Minibinder variants against a Eubacteriales HTH LytTR-type domain-containing protein

The starting design was a 92-residue minibinder modelled with its β-sheet against an HTH LytTR-type domain-containing protein from Eubacteriales, of which the sequence below may be a single domain. Every structure and binding outcome described here was computed, not measured.

Target: MEDRFIVLKFKGEVRKIIPQEIVFVEQNLRKVLFHLNSEVCGTYGKIENYVEHLPREFYQCNKSYVINLDKVVKMGNQVIYFSDGKDIRIGRQSFHGAKKAFLKFASQSES

Starting design: RRYLGYDQFEIVSPASEEMTLDKIKAEVVKNFGVEEVLSVEAAKKEDAEGPYLEVNMKVIAEGKERKVLAFLSKKGGFYTLHIQMSSTYEDQ

Computed backbone of the complex, before any changes:
Amino acid sequence: MEDRFIVLKFKGEVRKIIPQEIVFVEQNLRKVLFHLNSEVCGTYGKIENYVEHLPREFYQCNKSYVINLDKVVKMGNQVIYFSDGKDIRIGRQSFHGAKKAFLKFASQSES
Amino acid sequence: RRYLGYDQFEIVSPASEEMTLDKIKAEVVKNFGVEEVLSVEAAKKEDAEGPYLEVNMKVIAEGKERKVLAFLSKKGGFYTLHIQMSSTYEDQ
Repeated sequence: MEDRFIVLKFKGEVRKIIPQEIVFVEQNLRKVLFHLNSEVCGTYGKIENYVEHLPREFYQCNKSYVINLDKVVKMGNQVIYFSDGKDIRIGRQSFHGAKKAFLKFASQSES
Repeated sequence: RRYLGYDQFEIVSPASEEMTLDKIKAEVVKNFGVEEVLSVEAAKKEDAEGPYLEVNMKVIAEGKERKVLAFLSKKGGFYTLHIQMSSTYEDQ
């Protein structure tokens, strides 16, 4: 099992982002926003460039959102609710795919 | 190799000079120690903050193929060029 985290270097600063800190990832204009448990860490980039390096509990809903299935507590009416109290609303087609992925993830965790 | 990193930097220059794709490539080569440029793709794009140029490159750096992403925009008489390259870090 491989530990994966992201290191961002910019202007002499180094930031480490640990996947377990991530609730969901959002593309906002030219920035990728890592929504962490207590803060948001933004960096330039495209969401798909980061998603390929994230562990398998991360599921890309659409071009704008990647969710940590391990942090999802409830889904309904096109809204995904996370353990830290955040929620996002996504389109109907993307929601169907996300719900299917969540149920599959939950069943594999039980096994 | 234990993790992947993203080295980033920003270049701000007066818009009195044209910022060409060749200049962008030169900045990437200079700042990341690029050994070879394999491909360059550029696309004009626009979002709520205005027009920008998105540049995607594949390069050889430190003996490995790496991806480069750059955003070039013009605002207030200045070009701003954000550049990012994927990298591999040593064991921590």

The binder's first strand paired with a target strand, with binder L4, Y6 and Q8 making backbone hydrogen bonds to target V7 and K9. Further across the sheet, binder E54, L69, F71, H82 and Q84 met the target stretch from Y44 to K46. Binder D47, E49, Y52 and F71 gathered around R30 in a target loop. This was the initial working design.

1. D47A lowered computed binding. The binder's loop aspartate had rested against target L29 and formed a salt bridge with R30, whereas the mutant could not be placed reliably. Alanine has neither the charge nor the reach for that bridge, which probably explained the loss.

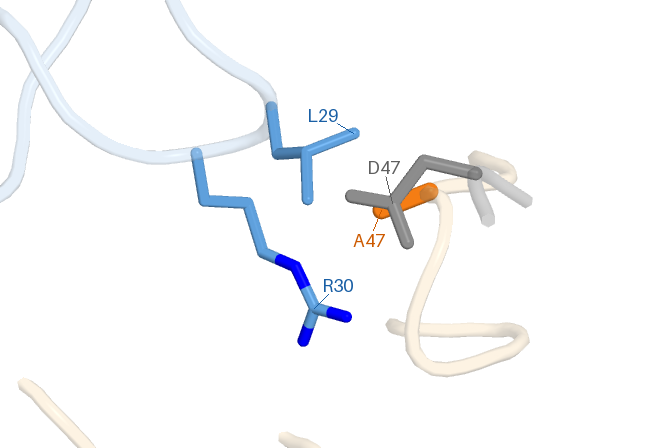
D47A overlaid on the earlier pose near target L29 and R30, with the old side chain gray, the new one orange and target residues blue. Dashes in these pictures mark polar contacts in a single prediction; some don't hold up in repeat predictions, and the text doesn't count them.

2. With Y89W, computed binding stayed about level. On the binder's fifth strand, tyrosine's hydrogen bond to target K9 gave way to tryptophan packing against V7 and K9. The exchange appeared to be an even one, and Y89 was kept.

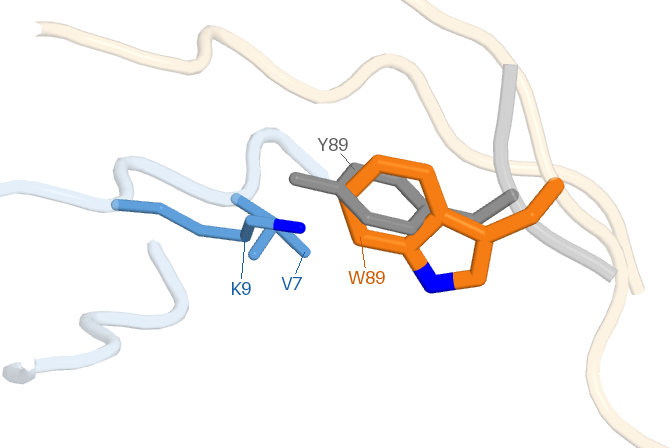
Y89W beside target V7 and K9.

3. Computed binding fell sharply with Y52E. The tyrosine, on the binder's third strand, had lain against target R30. Glutamate could in principle pair with arginine, but no dependable pose emerged, suggesting that charge was a poor substitute for the ring's broad surface.

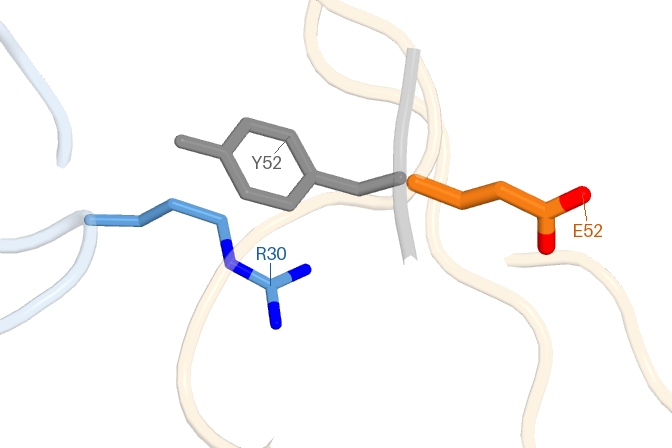
Y52E overlaid on the earlier pose, with target R30.

4. D47Y+Y52D also sent computed binding far down. The pair removed both the binder's D47 salt bridge and its Y52 ring from target R30, and the complex became uncertain. A tyrosine in the loop and an acid on the strand evidently could not replace the original arrangement, though neither change was tested alone.

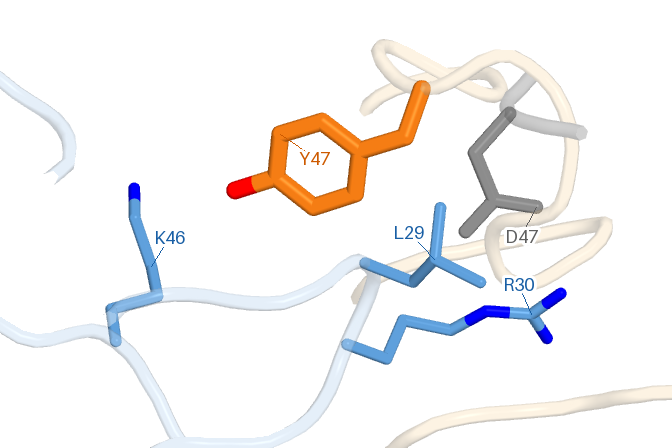
D47Y overlaid on the earlier pose, with target L29, R30 and K46.

5. F71Y made little difference to computed binding and was not adopted. The ring on the binder's fourth strand still met target R30 but touched Y44 in place of G45, while binder L69 lost contact with target K46. The site seemed to accommodate a hydroxyl without profiting from it.

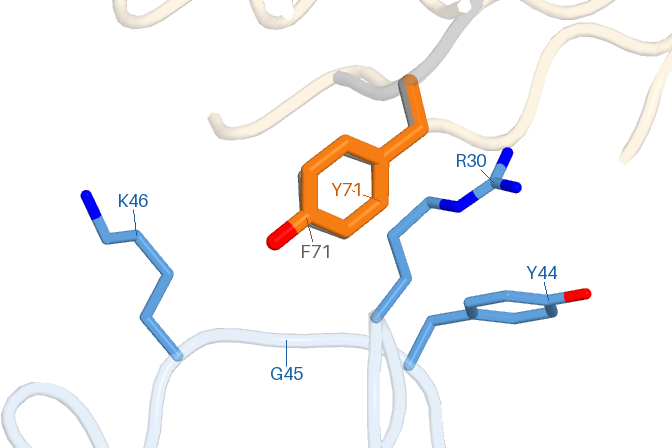
F71Y among target R30, Y44, G45 and K46.

6. E49D left computed binding essentially unchanged. The binder's loop glutamate had touched target L29 and formed a salt bridge with R30, while the shorter aspartate hardly reached either. That bridge therefore looked more dispensable than the one from binder D47. The working design retained E49.

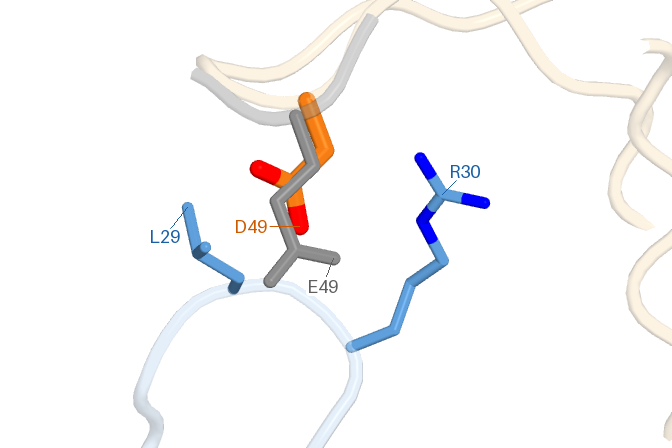
E49D near target L29 and R30.

7. Y52R brought a large drop in computed binding. The binder's ring against target R30 was gone, and the mutant had no well-defined placement. Setting one arginine beside another may have added repulsion to the loss of packing.

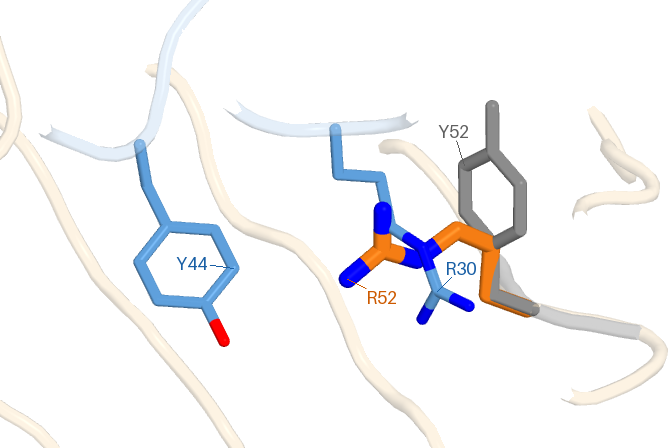
Y52R overlaid on the earlier pose, with target R30 and Y44.

8. Computed binding went down with E49D+S73Q. Binder S73, on the fourth strand, had only grazed target R30, and the mutant's contacts could not be trusted. Since E49D alone had been neutral, the larger glutamine was the likelier cause, either by itself or together with the shortened acid.

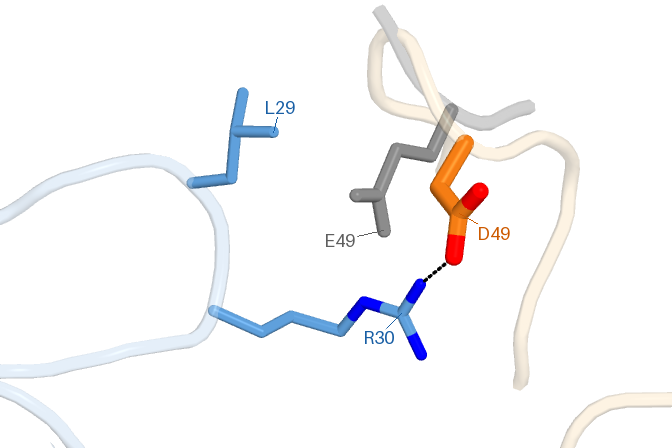
The E49D change of E49D+S73Q, with target L29 and R30.

9. S39T+Q84R reduced computed binding. Binder Q84, on the fifth strand, had hydrogen-bonded to target Y50 and the backbone of Y44, while binder S39 on the second strand had no consistent contact. A long, positive arginine near target K46 was a plausible culprit, but the pose was unreliable and the changes were not separated.

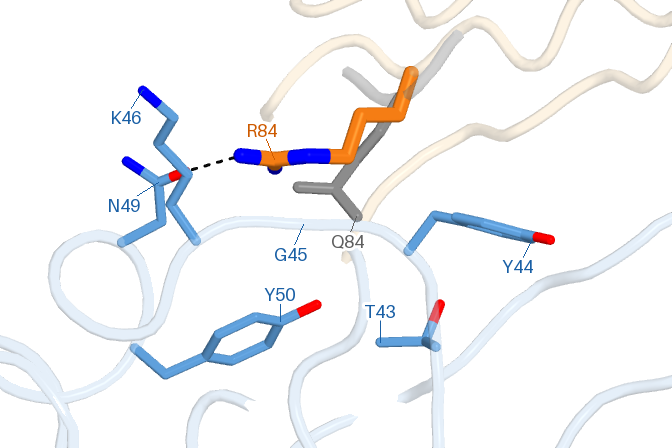
Q84R with target T43 through K46, N49 and Y50.

10. With G50E+Y89E, computed binding dropped steeply. Binder G50 had sat in a loop just within reach of target R30, and binder Y89 had hydrogen-bonded to target K9. The loop may have needed glycine's flexibility, or position 89 a large ring, but without a credible pose the cause remained open.

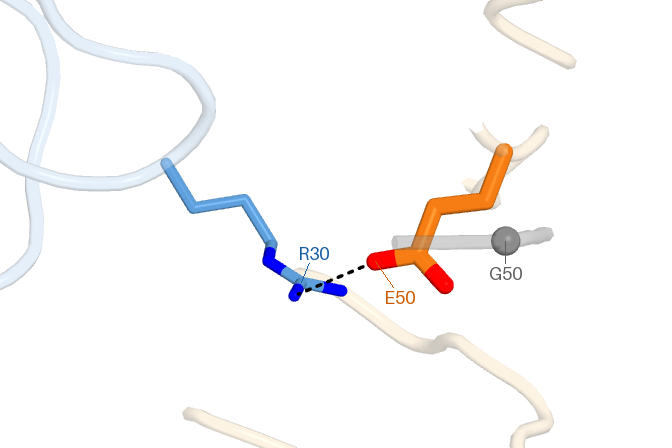
G50E beside target R30.

11. F71M took computed binding down. The binder's phenylalanine had pressed against target R30 and G45, and the methionine mutant found no clear placement. Given that tyrosine had been tolerated, the position appeared to prefer a flat aromatic ring to a flexible hydrophobic chain.

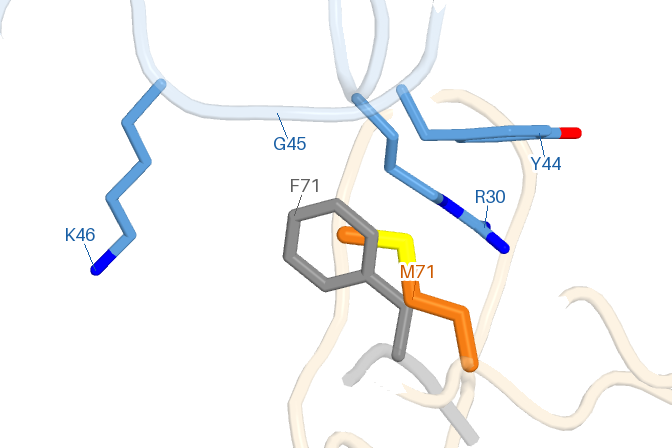
F71M among target R30, Y44, G45 and K46.

12. E10Y+Y52D cut computed binding severely. Binder E10, on the first strand, had lain against target F10 and formed a salt bridge with K11. The mutant gave up that charge along with the ring at target R30, and its pose was uncertain. Losing binder Y52 could have been enough, so the effect of E10Y was unknown.

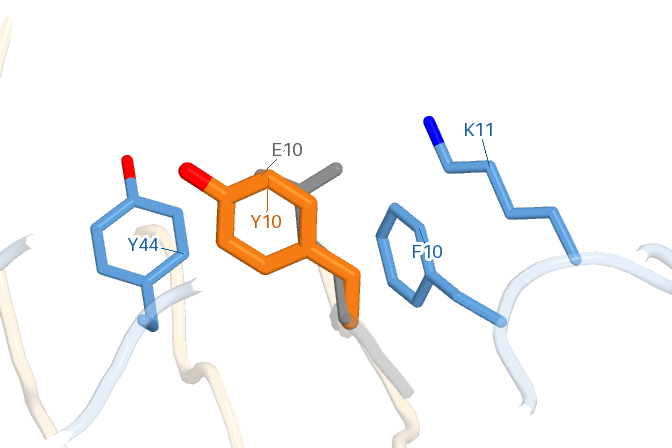
E10Y overlaid on the earlier pose, with target F10, K11 and Y44.

13. Computed binding declined with S73K. A small binder serine at the fringe of target R30 became a long, positive side chain, and no trustworthy complex resulted. Crowding would fit both this and the earlier mutant containing glutamine here, with charge repulsion a possible extra cost.

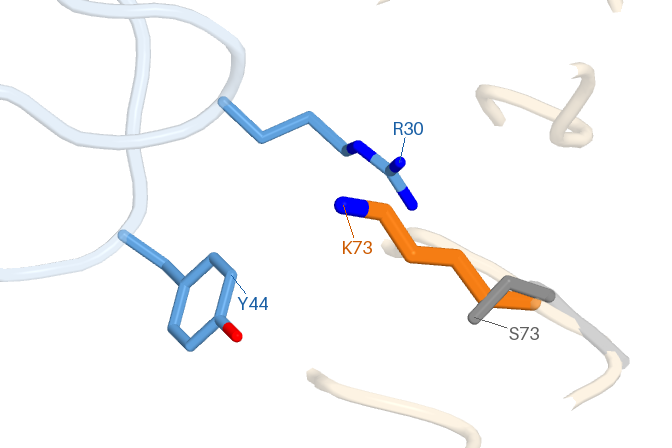
S73K overlaid on the earlier pose, with target R30 and Y44.

14. Y52D+Y89R moved computed binding down. It replaced the binder tyrosines that had contacted target R30 and K9, leaving the placement in doubt. The fall was smaller than in the other mutants containing Y52D, for reasons the contacts did not reveal.

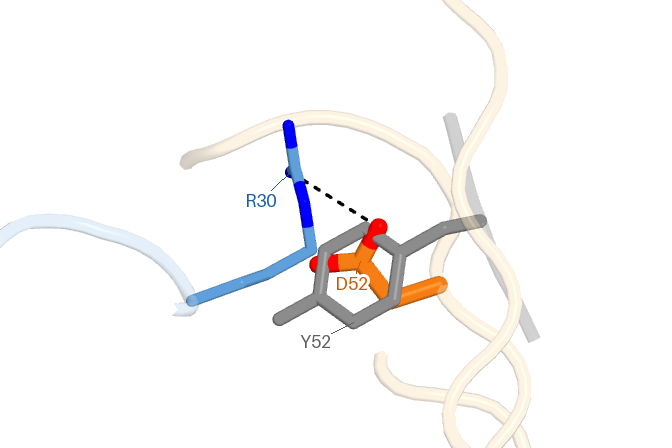
Y52D beside target R30.

15. Y6V raised computed binding greatly, and this mutant became the working design. On the binder's first strand, tyrosine had touched target I6, L8 and Y50 and hydrogen-bonded to the backbone of N49. Valine kept the packing with target L8 and Y50 and the backbone bonds to V7 and K9. Binder L4 gained contact with target Y50, while binder Q84 lost its hydrogen bond to that residue. Valine is compact and favors β-strands, so it may have let the paired strands settle together more comfortably.

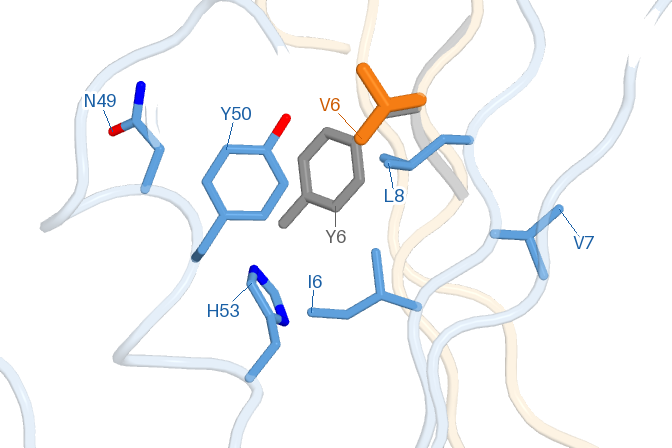
Y6V with target I6, V7, L8, N49, Y50 and H53.

16. Computed binding went up with F9H+S86L, and both changes joined Y6V in the working design. Binder position 9, on the first strand, only brushed target F10 with either side chain. On the fifth strand, leucine reached target N49 where serine had made no lasting contact. The added packing offered one explanation, although neither change was isolated.

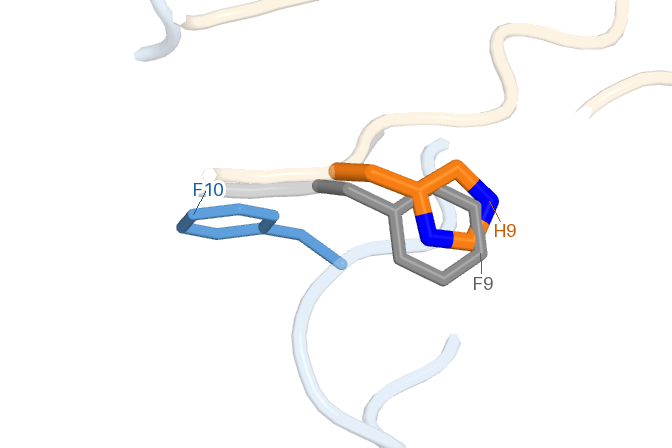
F9H beside target F10.

17. Y52E, now made in the updated working design, lowered computed binding. This time the pose was interpretable, with the glutamate touching target R30 and forming a salt bridge to it. Binder D47 and E49, however, lost their packing against target L29. Binder K67 also traded its salt bridge with target E52 for a hydrogen bond to N49, and binder T88 gained contact with target H53. The new interactions apparently did not make up for the ring and the lost contacts.

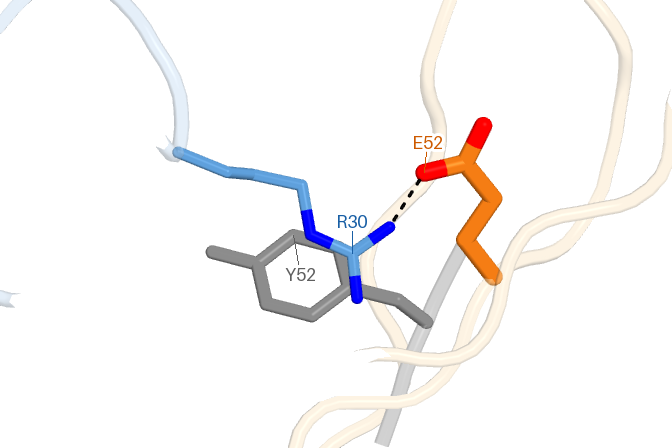
Y52E beside target R30.

18. With L4D+S73W, computed binding fell. Binder L4 had nestled against target Y50 and H53. Aspartate preserved its backbone bonds to target F5 and V7 and both touched and hydrogen-bonded to H53, but no longer packed against Y50. Binder W73 reached target Y44, while binder R2 lost a backbone bond to target D3. Either a charge in the leucine's place or extra bulk at position 73 could have been responsible.

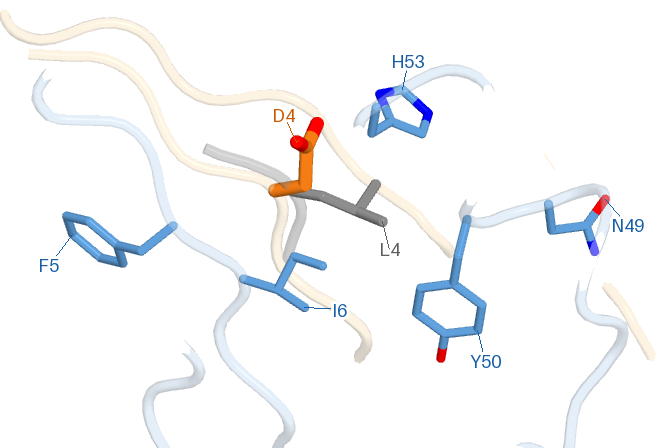
L4D with target F5, I6, N49, Y50 and H53.

19. Y52F+T88V held computed binding about steady and was not carried forward. Phenylalanine lay against target R30 as tyrosine had, and binder position 88, on the fifth strand, remained at the margin of target H53. Unless the changes offset each other, the ring of binder Y52 mattered more than its hydroxyl.

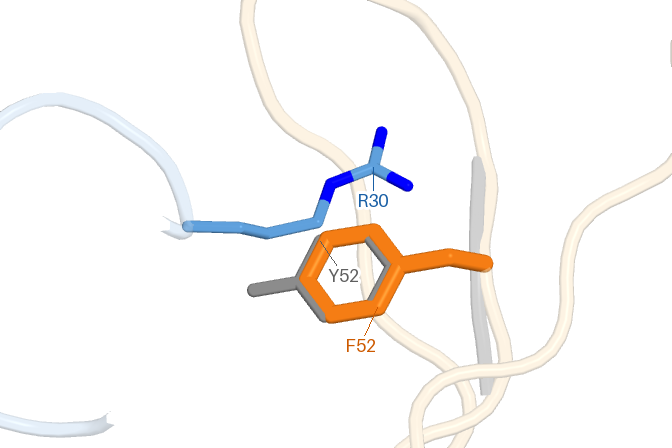
Y52F beside target R30.

The best design overall carried Y6V+F9H+S86L, with computed binding far above that of the start and a confidently predicted interface.

Final design: RRYLGVDQHEIVSPASEEMTLDKIKAEVVKNFGVEEVLSVEAAKKEDAEGPYLEVNMKVIAEGKERKVLAFLSKKGGFYTLHIQMLSTYEDQ

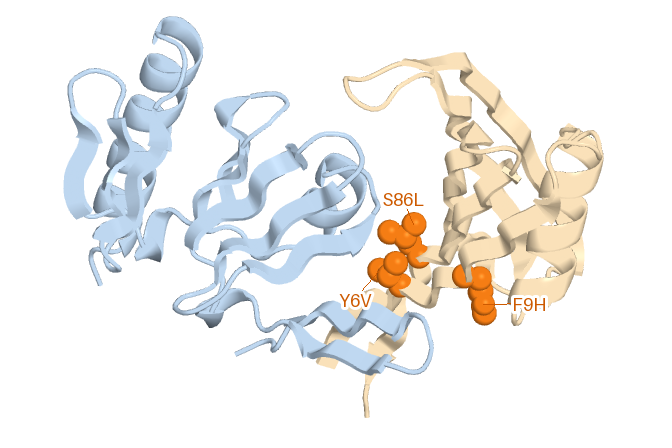
The final complex, with the target pale blue, the binder pale orange and the side chains changed by Y6V+F9H+S86L as orange spheres.

The predictions favored a binder whose first strand paired with the target backbone, through binder R2, L4, V6 and Q8 against target D3, F5, V7 and K9. Compact valine was much preferred to tyrosine at binder position 6, facing target L8 and Y50, and the best design kept a leucine at position 4 against target Y50 and H53. Across the sheet, it retained binder E54 and L69 at target K46, both untested, and binder Q84 at the backbone of target Y44. Binder H9 and L86 were favored as a pair.

Around target R30, the predictions favored aromatic rings at binder positions 52 and 71, an acid at 47 and a small residue at 73. They tolerated a shorter acid at binder position 49 and tryptophan at 89. They argued against either charge at 52, methionine at 71, alanine at 47 and lysine at 73. Other large residues at 73, along with L4D, G50E, Q84R and a charge at 89, also warranted caution, though these appeared only in combination with other changes.